Substitutions in a helical minibinder directed at general stress protein 14

Target, general stress protein 14 (GSP14): MNVLIINGHSAMETSKANKAILEEVKRLLPEVEISELQALYPNYQFDIVAEQAKLVKADVIVWQFPLNWYSVPALLKKWIDDVFAFGFAYDTAYQLEGKKLLLSFTTGAPEEAYQKCPISNFFYPHRQTANFTKMEFLDPVVSYAMHYEPNVMPKEALLAVQQKAKEHAARLVAQINKIS

Starting binder, 73 residues: SNEEELEELREQYERAAERLQELGEQYDELEEEADDDDDDEELEEEMAAVAIQIAAVYDLLQSLAARMYFLRN

In silico complex, binder last:
């Protein structure tokens, strides 16, 4: 089973949570392939053919990102717009058909901030993307209160975020392992 | 009442904040000891256990803060 993670975090160098999650995922799944969008495409100009080739080989596609304004970050959104192209992902061809889409994301706000608008409401656009491209949408993995601001927040907050990132990675890998 | 609930939440927050500080100090002591003996599996297990508690108490603090905010607004 081939797993591809699309790292959609545009500020990777300063993201303690996203970095810790992916480091632990690599430890737990050493053969995982990761498309590091910020490192590969800092100018948002994607190698569409190369990204599509990675997708074709994958059985499980993971979008790894922080929730930005209730959606994916602009970097990941642009990647989706360009790579999920006509004649590849939909219309005349459905080369993603039968693959699994798994959202893996963090929020800065605590879970209580989503009382009036449950977090599951923000899955809907991505579930519909999976439906339209004939992928199976799996239950997302979410971790809340993952924000850490250096030089402002105490070290205990960093330790908490790092521990929660390890726990998030374990849940992500467990979700992937259920597929088989 | 909201006022009674807010006071109870504030007291819980203060106790949790004290616990977080204590856990931070415990982690520091273990980390310093691990620097002297970096192959000690028992020390690494103790550090991991403390980190789990830190994460749990931190989540509690964030939850209490959010609950107090929404109760006032």
């Amino acid at each position: 089973m081939n797993v591809l993670i699309i790292n959609g975090h545009s500020a990777m160098e300063t993201s303690k949570a996203n970095k810790a999650i992916l480091e632990e995922v690599k430890r737990l799944l050493p053969e995982v392939e990761i498309s590091e969008l910020q490192a590969l495409y800092p100018n948002y100009q994607f190698d569409i053919v190369a990204e599509q080739a990675k997708l074709v080989k994958a059985d499980v596609i993971v979008w790894q990102f922080p929730l930005n304004w209730y959606s994916v970050p602009a970097l990941l959104k642009k990647w989706i717009d360009d790579v999920f192209a006509f004649g590849f992902a939909y219309d005349t061809a459905y080369q993603l058909e039968g693959k699994k889409l798994l959202l893996s994301f963090t929020t800065g706000a605590p879970e209580e901030a989503y009382q009036k608008c449950p977090i599951s409401n923000f899955f809907y656009p991505h579930r519909q993307t999976a439906n339209f491209t004939k992928m199976e949408f799996l239950d997302p993995v979410v971790s809340y209160a993952m924000h850490y601001e250096p030089n402002v927040m105490p070290k205990e907050a960093l330790l908490a975020v790092q521990q929660k990132a390890k726990e998030h990675a374990a849940r992500l890998v467990a979700q992937i392992n259920k597929i088989s | 009442s909201n006022e009674e609930e807010l006071e109870e939440l504030r007291e819980q927050y203060e106790r949790a904040a004290e616990r977080l500080q204590e856990l931070g100090e415990q982690y520091d002591e273990l980390e310093e000891e691990a620097d002297d003996d970096d192959d000690d599996e028992e020390l690494e297990e103790e550090m991991a256990a403390v980190a789990i508690q830190i994460a749990a108490v931190y989540d509690l603090l964030q939850s209490l803060a959010a609950r107090m905010y929404f109760l006032r607004n």

The site on GSP14 was largely helical, with a stretch from Lys155 to Glu167, a neighboring patch at Glu112 and Ala113, and adjoining loops. From helix 1 of the starting binder, Leu20 lay against target Glu156, Tyr27 met target Leu159, and Asp28 formed a salt bridge with target Lys155. Along binder helix 2, Ala51 and Ala55 touched target Gln163, Ile54 and Tyr58 together covered target Ala157, Leu159 and Ala160, and Asp59 paired with target Lys164. Further along, binder Gln62 reached target Ala145, while binder Ser63, Ala66 and Phe70 gathered around target Glu112.

All structures and effects on binding described here were computed, and none has been tested by experiment. Each step introduced substitutions into the best binder so far, termed the template, and was judged against it.

In the first step, Asp59Glu gave what was likely a poorer binder than the template. The aspartate, on helix 2, had rested against target Lys164 and formed a salt bridge with it, whereas the variant could not be placed reliably on the target. Glutamate keeps the charge and adds a methylene group, which suggested that the extra reach was a poor fit here.

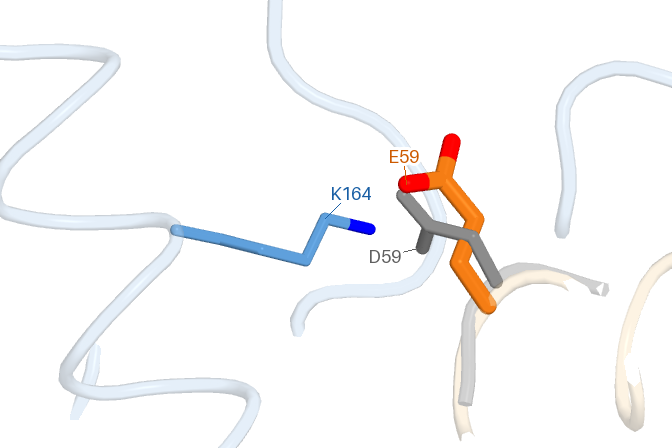
Binder Asp59Glu beside target Lys164, with the old side chain in gray, the new one in orange and target residues in blue. Here and below, any dashes link polar atoms that lie close in one sampled model; only those that persist from model to model count as bonds in the text.

The second step combined Ala55Met and Arg67His, both on helix 2, and the predicted interaction with the target suffered. Ala55 had sat against target Gln163, and Arg67 had only grazed target Glu112. The modeled complex was too uncertain to assign new contacts. Methionine may have crowded a space suited to a methyl group, or the loss of positive charge near the glutamate may have mattered.

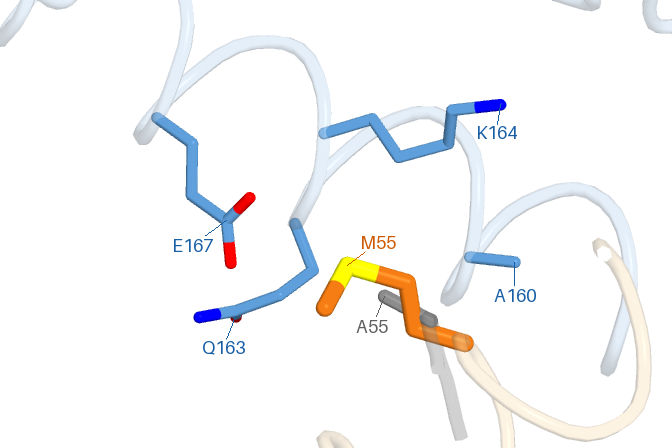
Binder Ala55Met with target Ala160, Gln163, Lys164 and Glu167.

For the Ala55Glu and Tyr58Phe variant of the third step, predicted affinity fell, and again no dependable binding geometry emerged. Glutamate put a longer, charged side chain where alanine had met target Gln163, near the acidic target Glu167. Phenylalanine removed the hydroxyl from the ring that had covered target Ala157 and Ala160. The effects could not be separated, although both this step and the previous one had enlarged position 55.

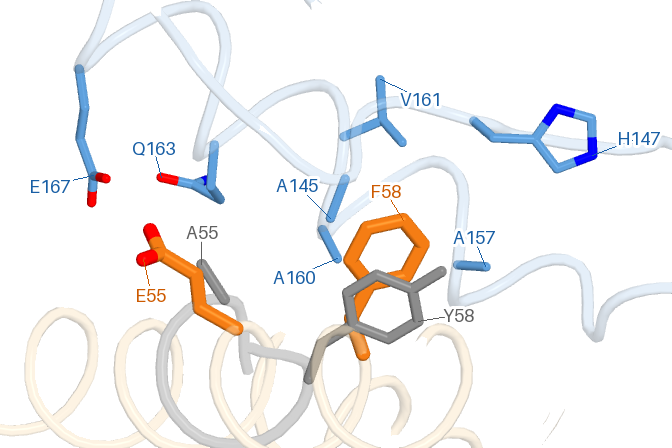
Binder Ala55Glu and Tyr58Phe with nearby target residues, including Ala157, Ala160, Gln163 and Glu167.

The fourth step, Tyr58Phe with Gln62Met and Arg67Gln, produced a worse binder by prediction. In the template these helix 2 residues had contacted target Ala157 and Ala160, target Ala145 and, marginally, target Glu112, respectively. The substitutions removed a hydroxyl, an amide and a positive charge together. With the variant's position on the target unresolved, contacts could not show which loss counted.

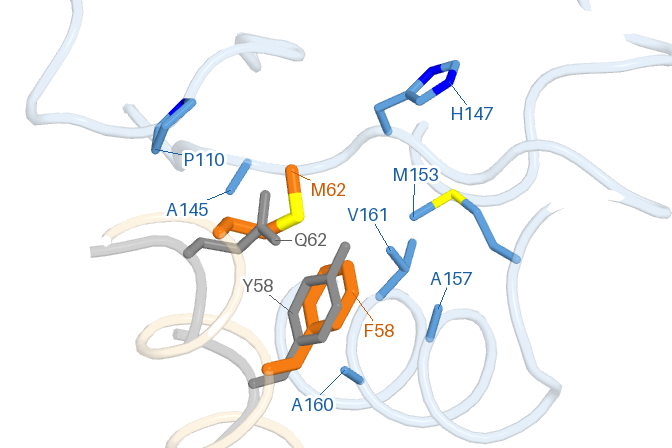
Binder Tyr58Phe and Gln62Met with nearby target residues, including Pro110, Ala145, Ala157 and Ala160.

In the Tyr27Phe and Asp59Thr variant of the fifth step, modeled recognition of the target was about equal to that of the template, which was retained. Phenylalanine met target Leu159 as tyrosine had. Threonine gave up the salt bridge and only brushed target Lys164, and binder Ala51 lost its contact with target Gln163. The salt bridge thus seemed dispensable, at least alongside Phe27, and position 59 appeared to tolerate a short neutral residue more readily than a longer acid.

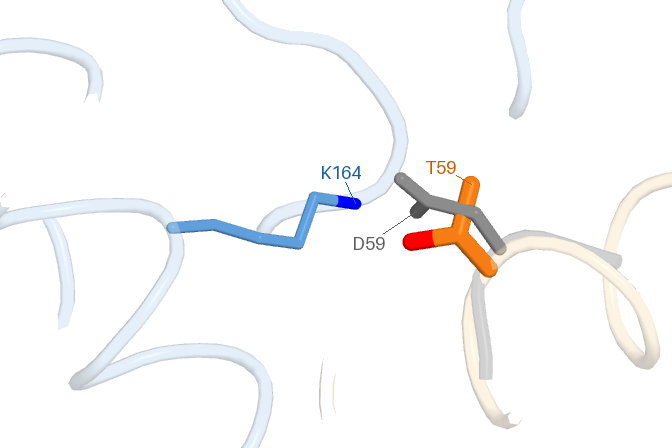
Binder Asp59Thr beside target Lys164.

In the sixth step, Ile52His was likely on par with the template and was not kept. The isoleucine, on helix 2, had made only glancing contact with target Gln163 and Glu167. Histidine formed a hydrogen bond to that glutamate, but an exposed bond of this kind competes with water, which may explain why it brought no evident gain.

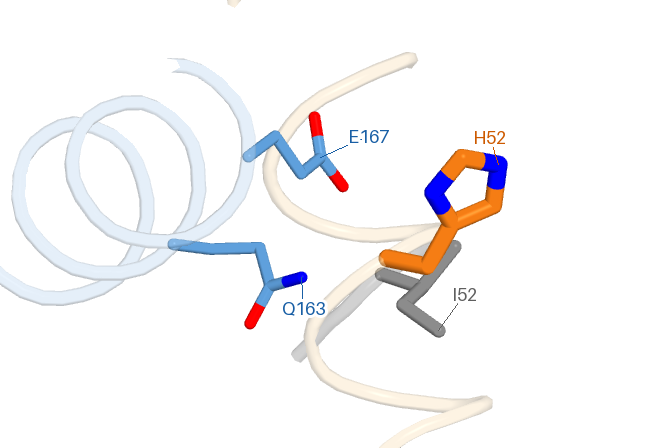
Binder Ile52His with target Gln163 and Glu167.

The seventh step placed arginine at the same position, Ile52Arg, and the predicted interaction benefited. Arginine lay against target Gln163, which isoleucine had scarcely reached. Its long, flexible side chain plausibly covered this polar surface better than isoleucine or histidine did. Its charge may also have suited nearby target Glu167, although no salt bridge was seen. This variant became the template.

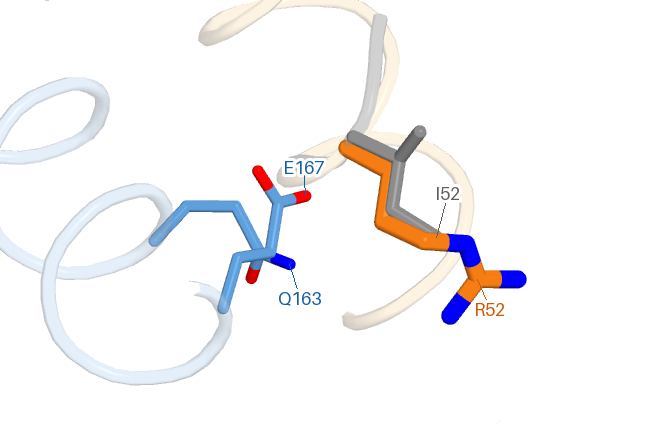
Binder Ile52Arg with target Gln163 and Glu167.

With Asp28Asn, the eighth step, computed affinity rose, and the substitution was carried forward. On helix 1, the salt bridge to target Lys155 became a hydrogen bond from a neutral amide of similar size. That exchange does not by itself explain a gain. One possibility was that it eased repulsion among the binder's many acidic residues while preserving a polar partner for the lysine.

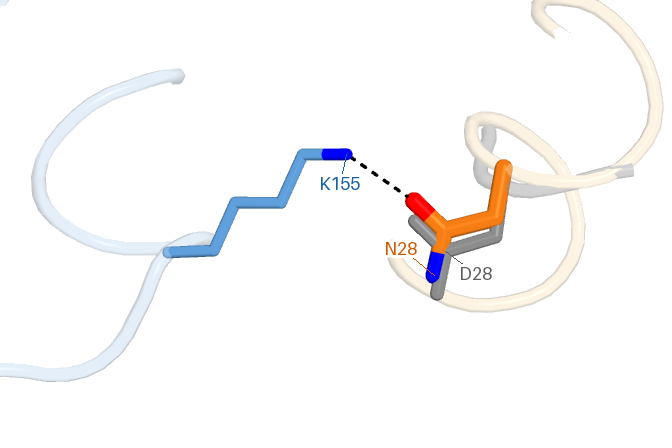
Binder Asp28Asn beside target Lys155.

The ninth step, Ser63Ala, made no appreciable change to predicted binding, and the template was left as it was. The serine on helix 2 had donated a hydrogen bond to target Glu112, whereas alanine simply rested against that residue. The hydroxyl therefore seemed to add little, or its loss was offset by alanine's preference for helices.

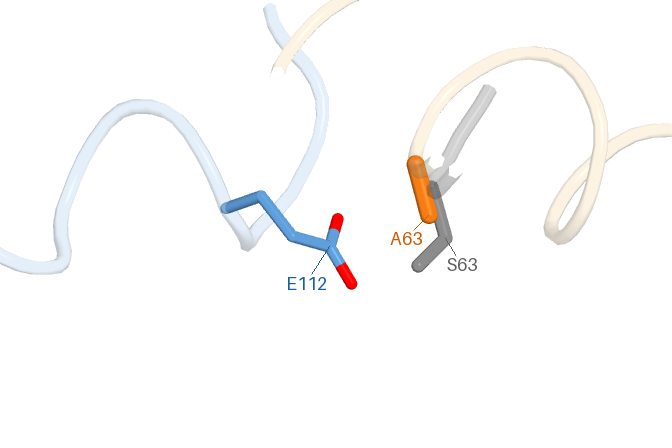
Binder Ser63Ala beside target Glu112.

In the Tyr58Gly variant of the tenth step, predicted recognition was far poorer than in the template. The tyrosine ring had covered target Ala157 and Ala160, and without it no trustworthy complex was obtained. Such small target side chains leave a shallow nonpolar surface that a large ring can fill. Glycine presumably left that surface bare and may also have destabilized helix 2.

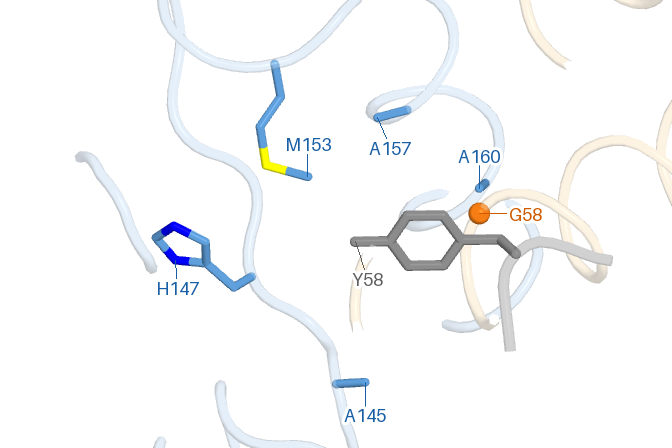
Binder Tyr58Gly with target Ala145, His147, Met153, Ala157 and Ala160.

The eleventh step repeated Asp59Glu, now alongside Arg52 and Asn28, and gave what was likely a much poorer binder than the template. The aspartate had still been paired with target Lys164, and the glutamate variant again lacked a well-defined placement. The same direction of effect on two backgrounds strengthened the inference that charge could not make up for excess length here.

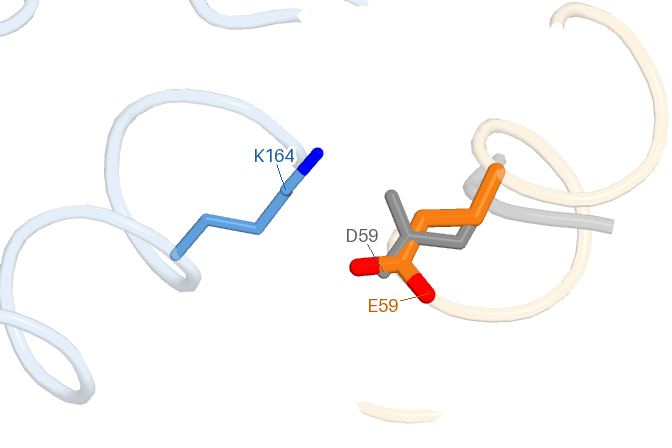
Binder Asp59Glu, in the later template, beside target Lys164.

With Ser63Gln in the twelfth step, the predicted interaction suffered severely. Serine's hydrogen bond to target Glu112 had no identifiable replacement, because the docking became uncertain. Glutamine can also donate hydrogen bonds but is considerably longer. Since alanine had been tolerated, limited room seemed a likelier cause than loss of the hydroxyl.

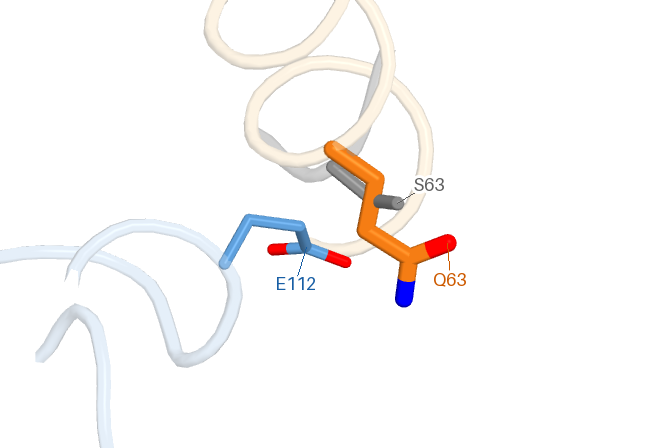
Binder Ser63Gln beside target Glu112.

For the thirteenth step, which combined Leu20Phe, Tyr58Phe and Ala66Val, computed affinity stayed level and the template was unchanged. Phe20 kept the contact with target Glu156 and added target Ala157. Phe58 extended from target Ala157 and Ala160 to Met153 and Val161, and Val66 reached target Pro110 as well as Glu112. The contacts did not explain why broader packing brought no gain. The result did indicate that Phe58 could be accommodated, so it was not necessarily responsible for the declines in the third and fourth steps.

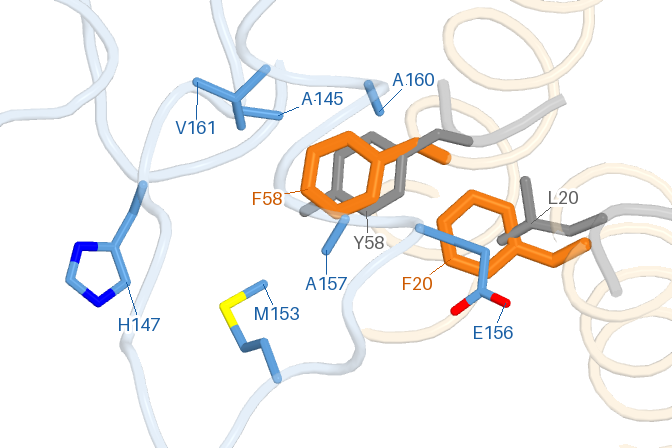
Binder Leu20Phe and Tyr58Phe with nearby target residues, including Met153, Glu156, Ala157, Ala160 and Val161.

The fourteenth step joined Tyr27His, Ala51Leu and the reversion Asn28Asp, yielding a better binder by prediction and a new template. Histidine maintained the contact with target Leu159. Leu51 touched target Gln163, as alanine had, and also reached target Leu159. Asp28 restored its salt bridge to target Lys155, while binder Glu31 lost one to the same lysine. Packing of leucine against leucine was a plausible source of the gain, but no substitution was isolated, and the result did not establish aspartate as preferable to asparagine.

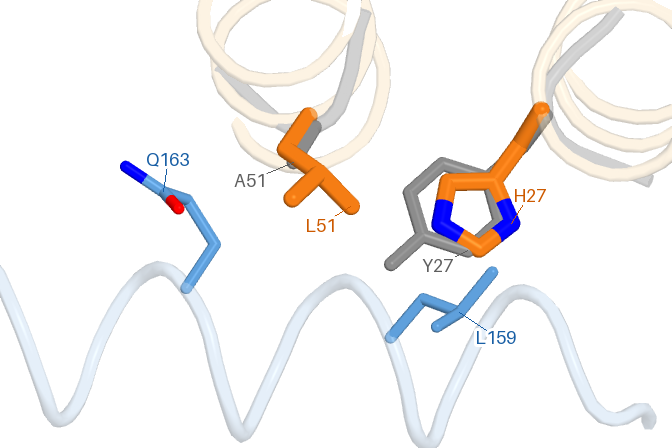
Binder Tyr27His and Ala51Leu with target Leu159 and Gln163.

In the Leu20Phe and Ser63Ala variant of the fifteenth step, modeled recognition improved over the template, and both substitutions were kept. Phe20 again spanned target Glu156 and Ala157, while Ala63 gave up the hydrogen bond to target Glu112 and retained only slight contact. Binder Tyr58, though unchanged, gained contacts with target Ala145 and Val161 and a hydrogen bond to the backbone of target His147, suggesting that it had settled more closely into the site. Ser63Ala alone had been neutral on an earlier template, but Leu20Phe was never tested alone, so the gain belonged to the pair.

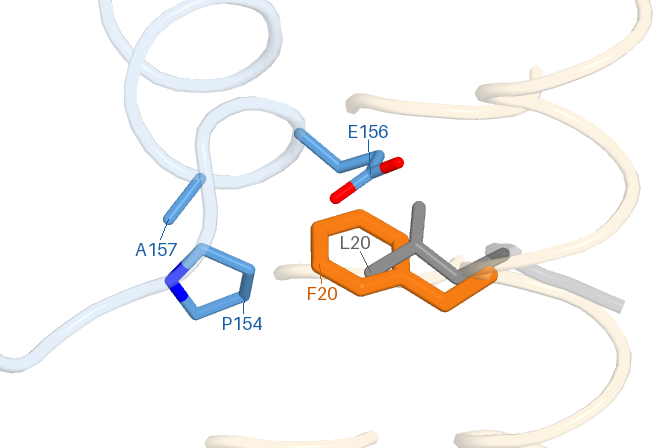
Binder Leu20Phe with target Pro154, Glu156 and Ala157.

This variant was the best overall. It was predicted to bind far better than the starting design, with a confidently modeled interface, and differed from it by Leu20Phe, Tyr27His, Ala51Leu, Ile52Arg and Ser63Ala.

Final binder: SNEEELEELREQYERAAERFQELGEQHDELEEEADDDDDDEELEEEMAAVLRQIAAVYDLLQALAARMYFLRN

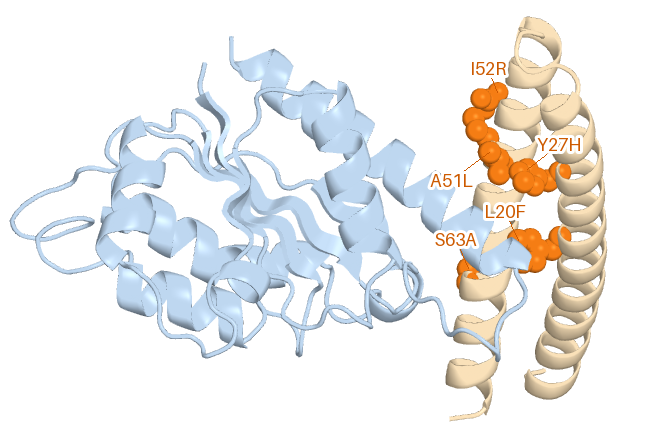
The final complex, with the target in pale blue, the binder in pale orange and side chains that differ from the start as orange spheres.

Taken together, the predictions favored a large aromatic residue at binder position 58, over target Ala145, Met153, Ala157, Ala160 and Val161, with tyrosine also able to bond to the backbone of target His147. Around it, the best design set Phe20 against target Glu156 and Ala157, and His27, Leu51 and Ile54 against target Leu159, although their individual contributions were unresolved. Arginine was favored at binder position 52, even though its contact with target Gln163 was not prominent in the final model. Target Lys155 accepted aspartate or asparagine at binder position 28, and target Lys164 suited a short residue at position 59, with aspartate retained. At the far end, binder Gln62 met target Pro110 and Ala145, binder Arg67 formed a salt bridge with target Glu112, and binder Phe70 covered target Ala113.

The predictions favored keeping binder position 63 small, as serine or alanine, and avoiding glycine at 58, glutamate at 59 and glutamine at 63. Less firmly, because the evidence came from combined substitutions, they also argued against enlarging Ala55 or replacing Arg67.